Mutating a minibinder against imidazole glycerol-phosphate synthase

The target is imidazole glycerol-phosphate synthase from flowering plants (Mesangiospermae).

Target sequence: KISIGSDAVFAAEAYLQTGVKTGKSSLEQISRVYGNQQAVVVSIDPRRVYVKSPDEVQFRTVKVSSKGPLGEEYAWYQCTVSGGRDSRPIGAYELAKAVEELGAGEILLNCIDCDGQGGGFDIDLIKMVSDAVTIPVIASSGAGSVEHFSEVFEKTNASAALAAGIFHRKEVPILAVKEHLVDSGVE

Starting binder sequence: MKITVKRLAENELLVYVDDITLLVYEYDGIVIIEDDGGDFALAVKDATEVFNYSDEEVKEFIRRNL

This is the structural model for those sequences.
């Protein structure tokens, strides 16, 4: 698979500003070269931004499952570039739709705020993005157990989900069953 | 990329991809692919038919998802 992040954000910003598919952006060119062989994956790395009402921003908001620090009931998901250091004036909803139109075949959707916490996926974000596009969305960041995979597939249209790190704690029984069978002479 | 498939049980595969060993198993109707080092897990929705695939079909499934 071919994955791009920052260049896809810049291509989407230009496309949304002009309404024109130039064919010259990195995403369009990479899709043209590799699109017959395998999907071009766009990484979307948004940060959650709470707002008191949808009227505060020009981007798609969601009603959050967990209120913000000031009791905010809504959020939008501001995209970043440069490994999360630089916030861009585009939401994850708008970016996802734009990159699909520019030739992306798949989206890897991270949630910076959930990364490494193990408390589960950001369902609000993943549902918003996976409902907005027809290409596969890979949910990432936040899973700490296999139950979190069931939750994201039940509540969103994600096609797959990725976890890293401490996930195996819930899978220890499977490994223990294998070791038990070996000890019992079942090989 | 060299892929070798070994069947451990009805819903459980061991897949070697070059130097990486993957365990492929079912949980709650979901197919989970994890490395034996515990570095990652990938869950794939609506994919349990993989356990009925031929070895070559399993290899293609792995290529598509990795």

All structures here are modelled, and the effects on binding are estimates that no experiment has tested.

The first mutant of the binder, Ala41Ile/Ala43Ile, is predicted to bind far worse than the starting design. Both alanines lie on the binder's fifth strand, whose backbone hydrogen-bonds to target Ala161 and Ala163. Ala41 rests against target Phe149 and Phe167, and Ala43 against Phe149 and Phe153. The mutant cannot be placed reliably, suggesting that branched side chains crowd one or both sites. The starting design remains the incumbent, the best so far.

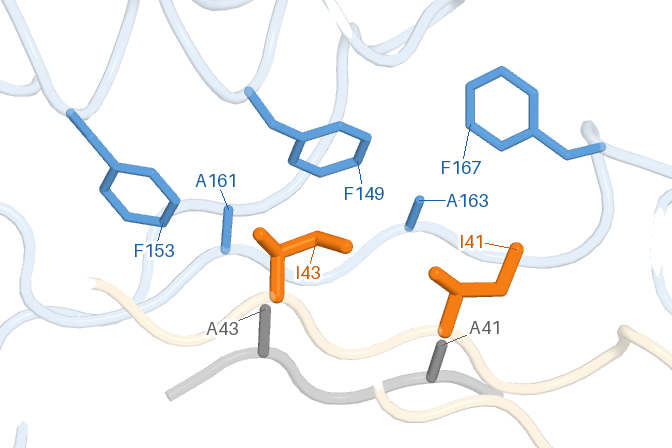
Ala41Ile/Ala43Ile near target Phe149, Phe153 and Phe167, with old side chains gray, new ones orange and target residues blue. Dashes in these pictures mark polar contacts in a single prediction; the text counts only contacts that most of the models share.

Ala41Leu/Ala43Arg also brings a large predicted loss. Again no dependable binding mode emerges. Arginine would bring both bulk and charge to the target phenylalanines that accommodate a methyl group, a plausible cause, although the leucine may contribute.

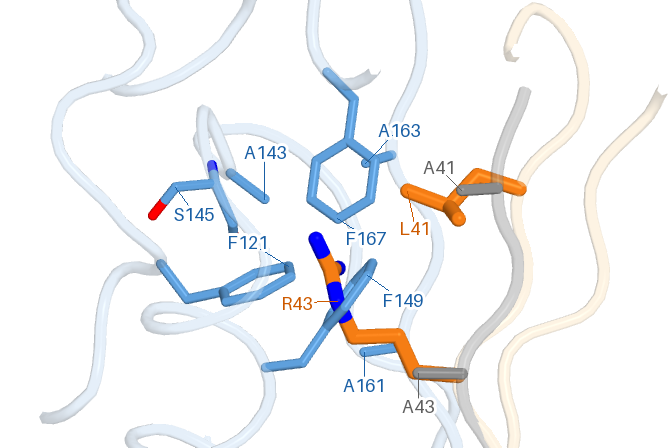
Ala41Leu/Ala43Arg laid onto the earlier design's pose, near target Phe149, Ala161, Ala163 and Phe167.

For Ile32Glu/Gly38Ser/Leu42Trp, the predicted effect is negative. In the incumbent, Ile32 on the fourth strand meets target Val146, the loop residue Gly38 grazes target Gly165, and Leu42 lies against target Leu162. The mutant's placement is uncertain, but a carboxylate and a bulky indole may be poor replacements at these aliphatic contacts.

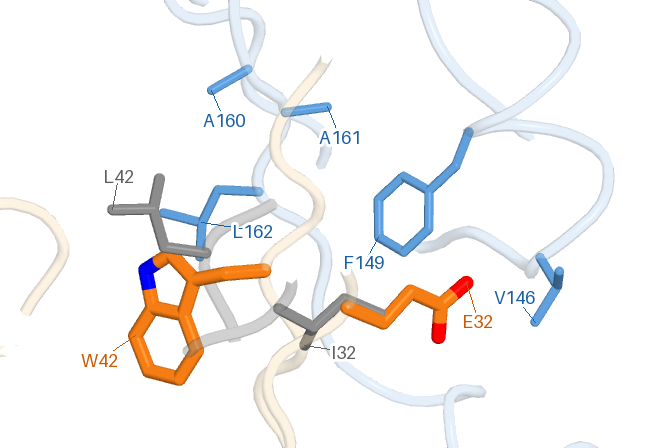
Leu42Trp and Ile32Glu with target Val146, Phe149 and Leu162.

Tyr25Phe/Ala41Ser leaves predicted binding about the same. Position 25, on the third strand and previously without a lasting contact, now reaches target Phe167 and Arg169. Ser41 keeps the alanine's contacts and adds a hydrogen bond to the backbone of target Ile166. As the binder shifts, its Ile32 meets target Phe167 and its Glu34 bonds to the backbone of target His168, but its Asp28 loses a hydrogen bond to target Ser150. These exchanges may cancel, and the incumbent stays.

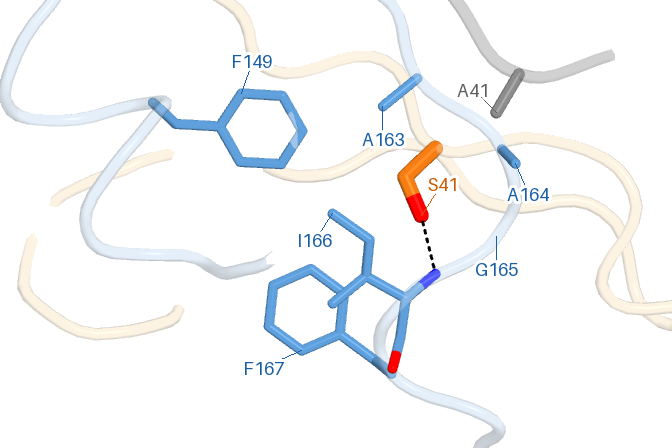
Ala41Ser with target Phe149, Ala163, Ile166 and Phe167.

With Tyr25Arg/Ala41Met, the modelled interaction is again essentially unchanged. Arg25 finds no stable partner. Met41 retains target Phe149 and the backbone bond to Ala163, but not Phe167. Binder Leu14 gains a contact with target Leu181, while Asp28 again releases target Ser150. Neither mutation is kept, though position 41 appears able to hold a long, unbranched side chain.

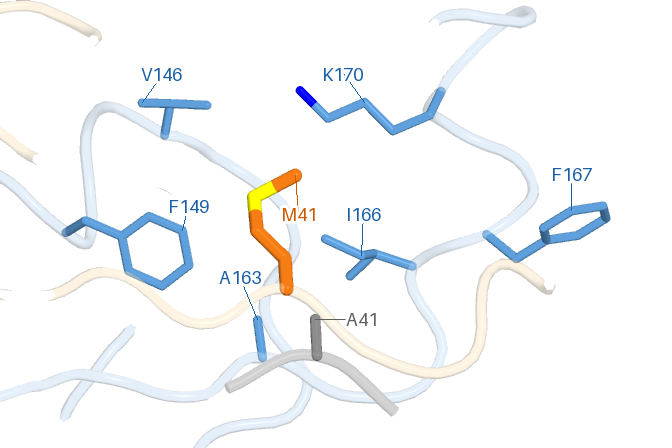
Ala41Met with target Val146, Phe149, Ile166 and Phe167.

Asp36Leu/Asp39Asn/Ala41Met is predicted to strengthen binding. In a shifted pose, Met41 lies against target Phe149, Ile166 and Phe167, and its backbone bonds to Gly165 as well as Ala163. Binder Lys45 gains contact with target Ser159. In the loop, Leu36 has no persistent target contact, like the aspartate before it, and Asn39 preserves the backbone bond to target Gly165. Fuller hydrophobic packing and the removal of negative charge could both help; methionine brought no net gain in the preceding mutant, so it cannot take sole credit. This mutant becomes the incumbent.

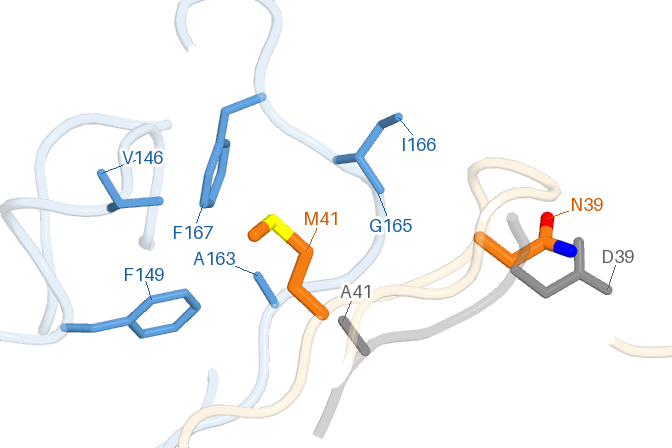
Ala41Met and Asp39Asn with target Phe149, Gly165, Ile166 and Phe167.

The modelled interaction gets much weaker with Glu34Asp/Leu42Met/Lys45Glu. Asp34 trades target Ile166 for a salt bridge with Arg169, and Met42 still meets target Leu162. In the loop after the fifth strand, Glu45 keeps target Phe153 and the backbone bond to Ser159, but loses the packing against that serine. Binder Met41 parts from target Gly165 and Ile166, and Ile32 from target Phe149. The salt bridge and new peripheral contacts apparently cannot repay this loosening at the centre.

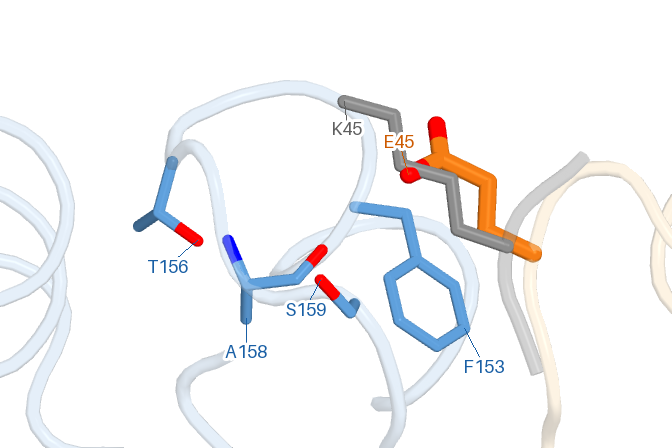
Lys45Glu with target Phe153, Thr156, Ala158 and Ser159.

Tyr27Asn/Lys45Trp is predicted to weaken binding greatly. The ring of Tyr27, on the third strand, covers target Val146, which the smaller, polar asparagine only brushes. Binder Asp28 also loses its bond to target Ser150. Trp45 retains the lysine's contacts with target Phe153 and Ser159, so uncovering the valine is the more visible defect, though the tryptophan or the lost charge may matter too.

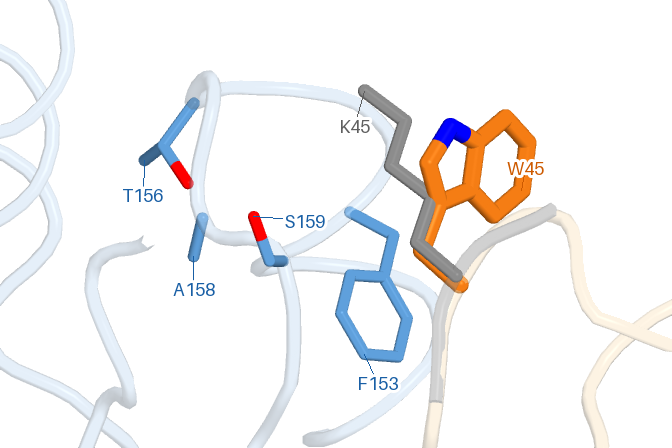
Lys45Trp with target Phe153, Thr156, Ala158 and Ser159.

A predicted gain follows from Ile30Phe/Tyr53Lys. On the fourth strand, Ile30 contacts target Ser150 and Phe153; phenylalanine keeps both and also reaches Phe149, which binder Ile32 relinquishes. Binder Lys45 adds a hydrogen bond to the backbone of target Phe153. The loop position 53 has no regular target contact before or after. An aromatic ring fitting against the target's phenylalanines is the likelier explanation, although it is not tested alone. Both mutations pass into the new incumbent.

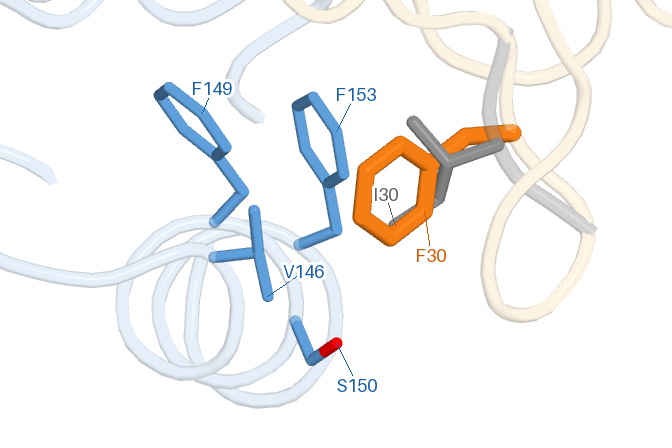
Ile30Phe with target Val146, Phe149, Ser150 and Phe153.

Leu42Phe/Lys45Val has a strongly negative predicted effect. Phe42 spreads from target Leu162 onto Ala160 and Ala161. Val45, with no side-chain donor, loses the lysine's bond to the backbone of target Phe153 while keeping its other contacts. Binder Ile32 gains target Phe149 and Met41 gains Val146, but Glu34 and Met41 both leave target Ile166. The lost bond and the uncovered isoleucine may outweigh the added packing.

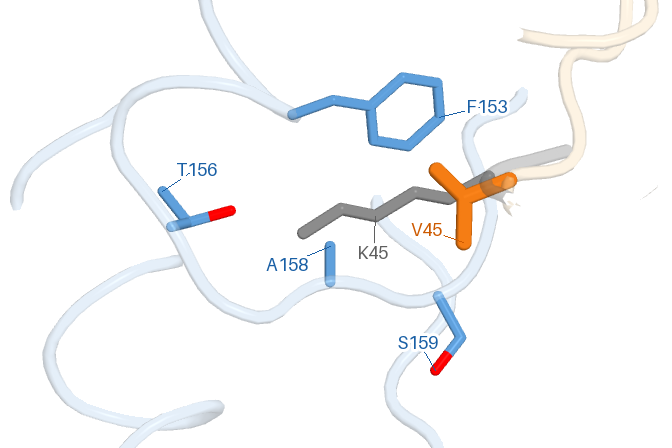
Lys45Val with target Phe153, Thr156, Ala158 and Ser159.

Tyr27His/Met41Val is predicted to bind much worse. His27 still meets target Val146. Val41 keeps target Phe149 and Phe167 but no longer reaches Ile166, and binder Asn39 loses its backbone bond to target Gly165. Since alanine and serine are tolerated at 41 in earlier designs, branching near the backbone may matter more than shortness, with the more polar histidine a possible additional cost.

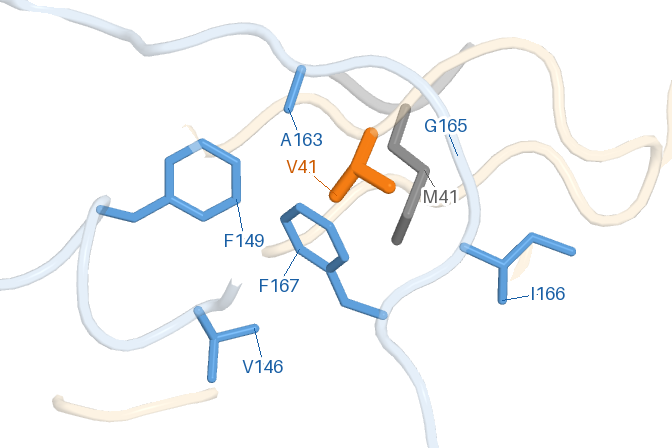
Met41Val with target Phe149, Gly165, Ile166 and Phe167.

Ile32Leu/Leu42Gly produces a large predicted loss. Glycine removes the side chain that covered target Leu162 and only skims that strand. The binder adopts a different pose, in which Leu32 meets target Phe149, Ile174 and Lys178, whereas Ile32 lightly touched Val146 and Phe149. Lost packing and a more flexible backbone could both unsettle the pairing strand.

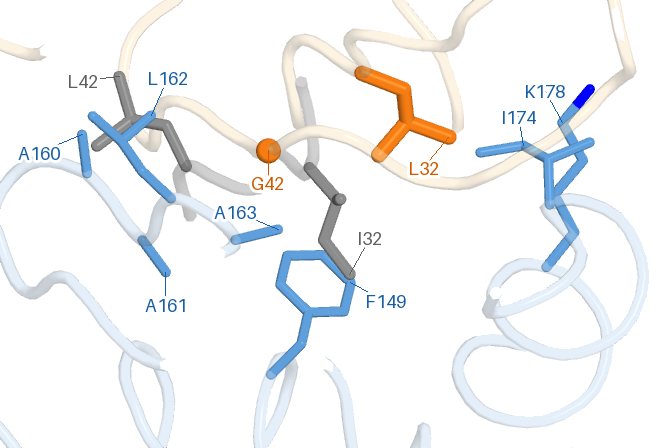
Ile32Leu/Leu42Gly with target Phe149, Leu162, Ile174 and Lys178.

For Asp28His/Leu42Ala/Ala43Arg, the modelled interaction is far weaker. No trustworthy complex is obtained. The mutations replace the loop aspartate that bonds to target Ser150, shorten the side chain on target Leu162, and put arginine where alanine met target Phe149 and Phe153. Every mutant that enlarges position 43 has lacked a reliable pose, which points to limited room there, although each carries other changes.

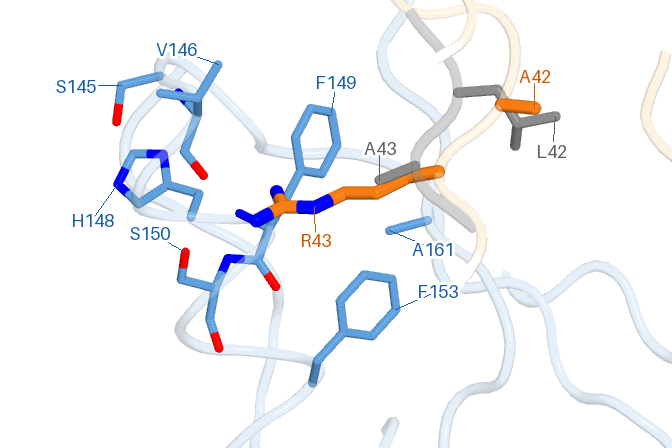
Ala43Arg and Leu42Ala laid onto the earlier design's pose, near target Phe149, Phe153 and Ala161.

Tyr16Ser/Tyr27Phe/Phe40Thr is predicted to weaken binding sharply. On the second strand, Ser16 loses the tyrosine's packing and hydrogen bond with target His180. On the fifth, Thr40 makes only glancing contact with target Leu162, which phenylalanine covered. Phe27 preserves the contact with target Val146. The binder shifts, drawing its Leu14 off target His180 and its Glu34 and Met41 off target Ile166. The loss of aromatic surface at 16 and 40 is a reasonable explanation.

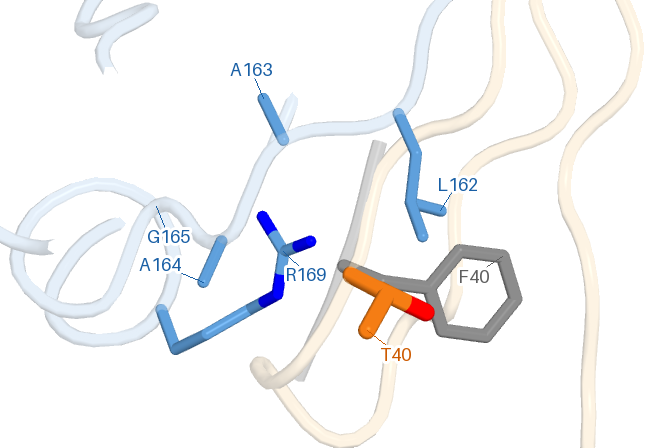
Phe40Thr with target Leu162, Ala163 and Ala164.

The predicted effect of Leu23Phe/Asn39Thr/Met41Ile is also strongly negative. Phe23, at a third-strand position that had no consistent contact, reaches target Lys170 and Val172, and binder Glu12 forms a salt bridge with that lysine. Thr39 keeps the backbone bond to target Gly165. Ile41 retains target Phe149 and Phe167 but exchanges Ile166 for Gly165. Binder Glu34 also leaves Ile166, and Tyr16 loses its bond to target His180. As with valine, branching at 41 may disturb the central fit.

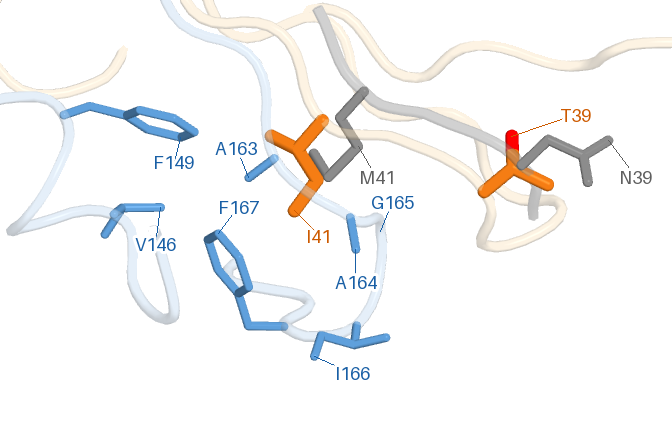
Met41Ile and Asn39Thr with target Phe149, Gly165, Ile166 and Phe167.

Lys2Asn/Asn65His makes no appreciable difference to predicted binding. Position 2 stays clear of the target, and position 65, in the binder's second helix, just brushes target Lys1 with either side chain. The hydrogen bond from binder Tyr16 to target His180 disappears, which suggests that it contributes little by itself. The incumbent is retained.

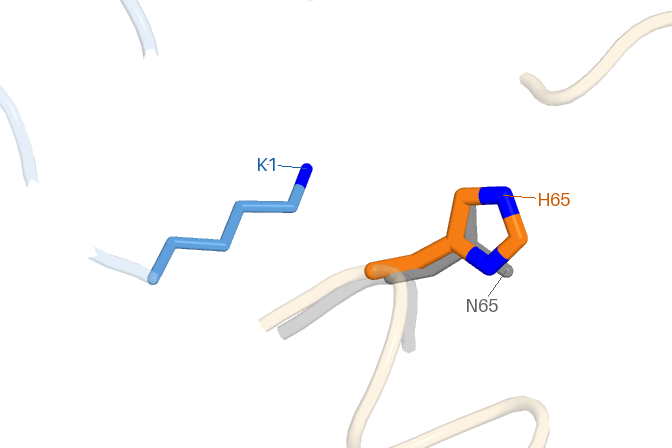
Asn65His beside target Lys1.

Ile32Leu/Leu36Ala/Phe40Lys is predicted to bind far worse. Leu32 settles against target Phe149, and the backbone of Ala36 bonds to target Arg169, which Leu36 only grazed. Lys40, however, abandons target Leu162 and makes slight contact with Ala163 and Ala164. Binder Met41 loses target Ile166, and Tyr16 its bond to target His180. Like threonine, lysine seems unable to replace the hydrophobic ring at 40.

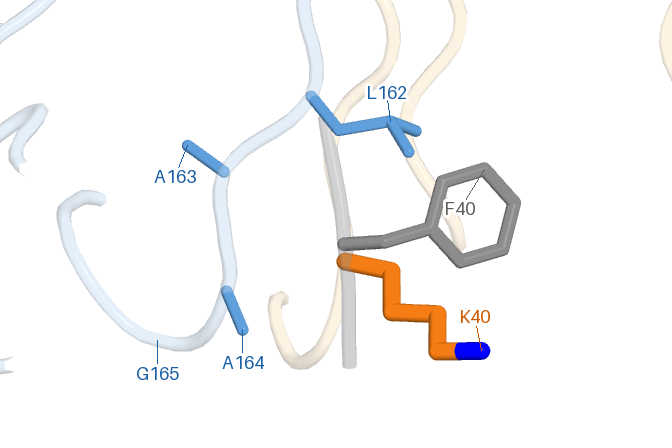
Phe40Lys with target Leu162, Ala163 and Ala164.

The best design overall is therefore the incumbent carrying Ile30Phe/Asp36Leu/Asp39Asn/Ala41Met/Tyr53Lys. It is predicted to bind far better than the starting design, and its interface is modelled with confidence.

Final binder sequence: MKITVKRLAENELLVYVDDITLLVYEYDGFVIIEDLGGNFMLAVKDATEVFNKSDEEVKEFIRRNL

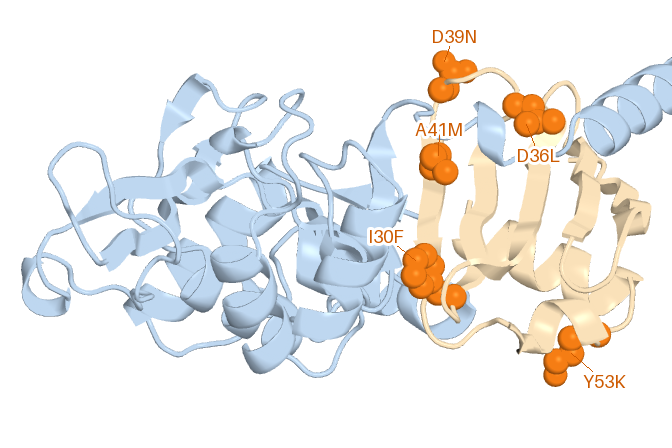
The final complex, with the target pale blue, the binder pale orange and side chains that differ from the start as orange spheres.

For this target, the predictions favor a binder strand whose backbone pairs with target Ser159, Ala161, Ala163 and Gly165, with hydrophobic side chains on both faces. On one face, binder Phe40 and Leu42 cover target Leu162. On the other, a small Ala43 fits against target Phe149 and Phe153, while a flexible Met41 reaches Phe149, Ile166 and Phe167. Around this strand, the favored binder residues are Phe30 against target Phe149 and Phe153, Tyr27 over target Val146, and Lys45 bonding to the backbone of target Phe153. Binder Tyr16 against target His180, and binder Lys6 in a salt bridge with target Asp183, extend the interface.

Because the mutations always come in combination, these preferences remain inferences. The predictions argue against enlarging binder position 43, placing valine or isoleucine at 41, making 40 polar, or replacing Leu42 and Lys45 with any of the residues tried. They also disfavor trading central packing, particularly on target Ile166, for salt bridges or extra contacts at the rim.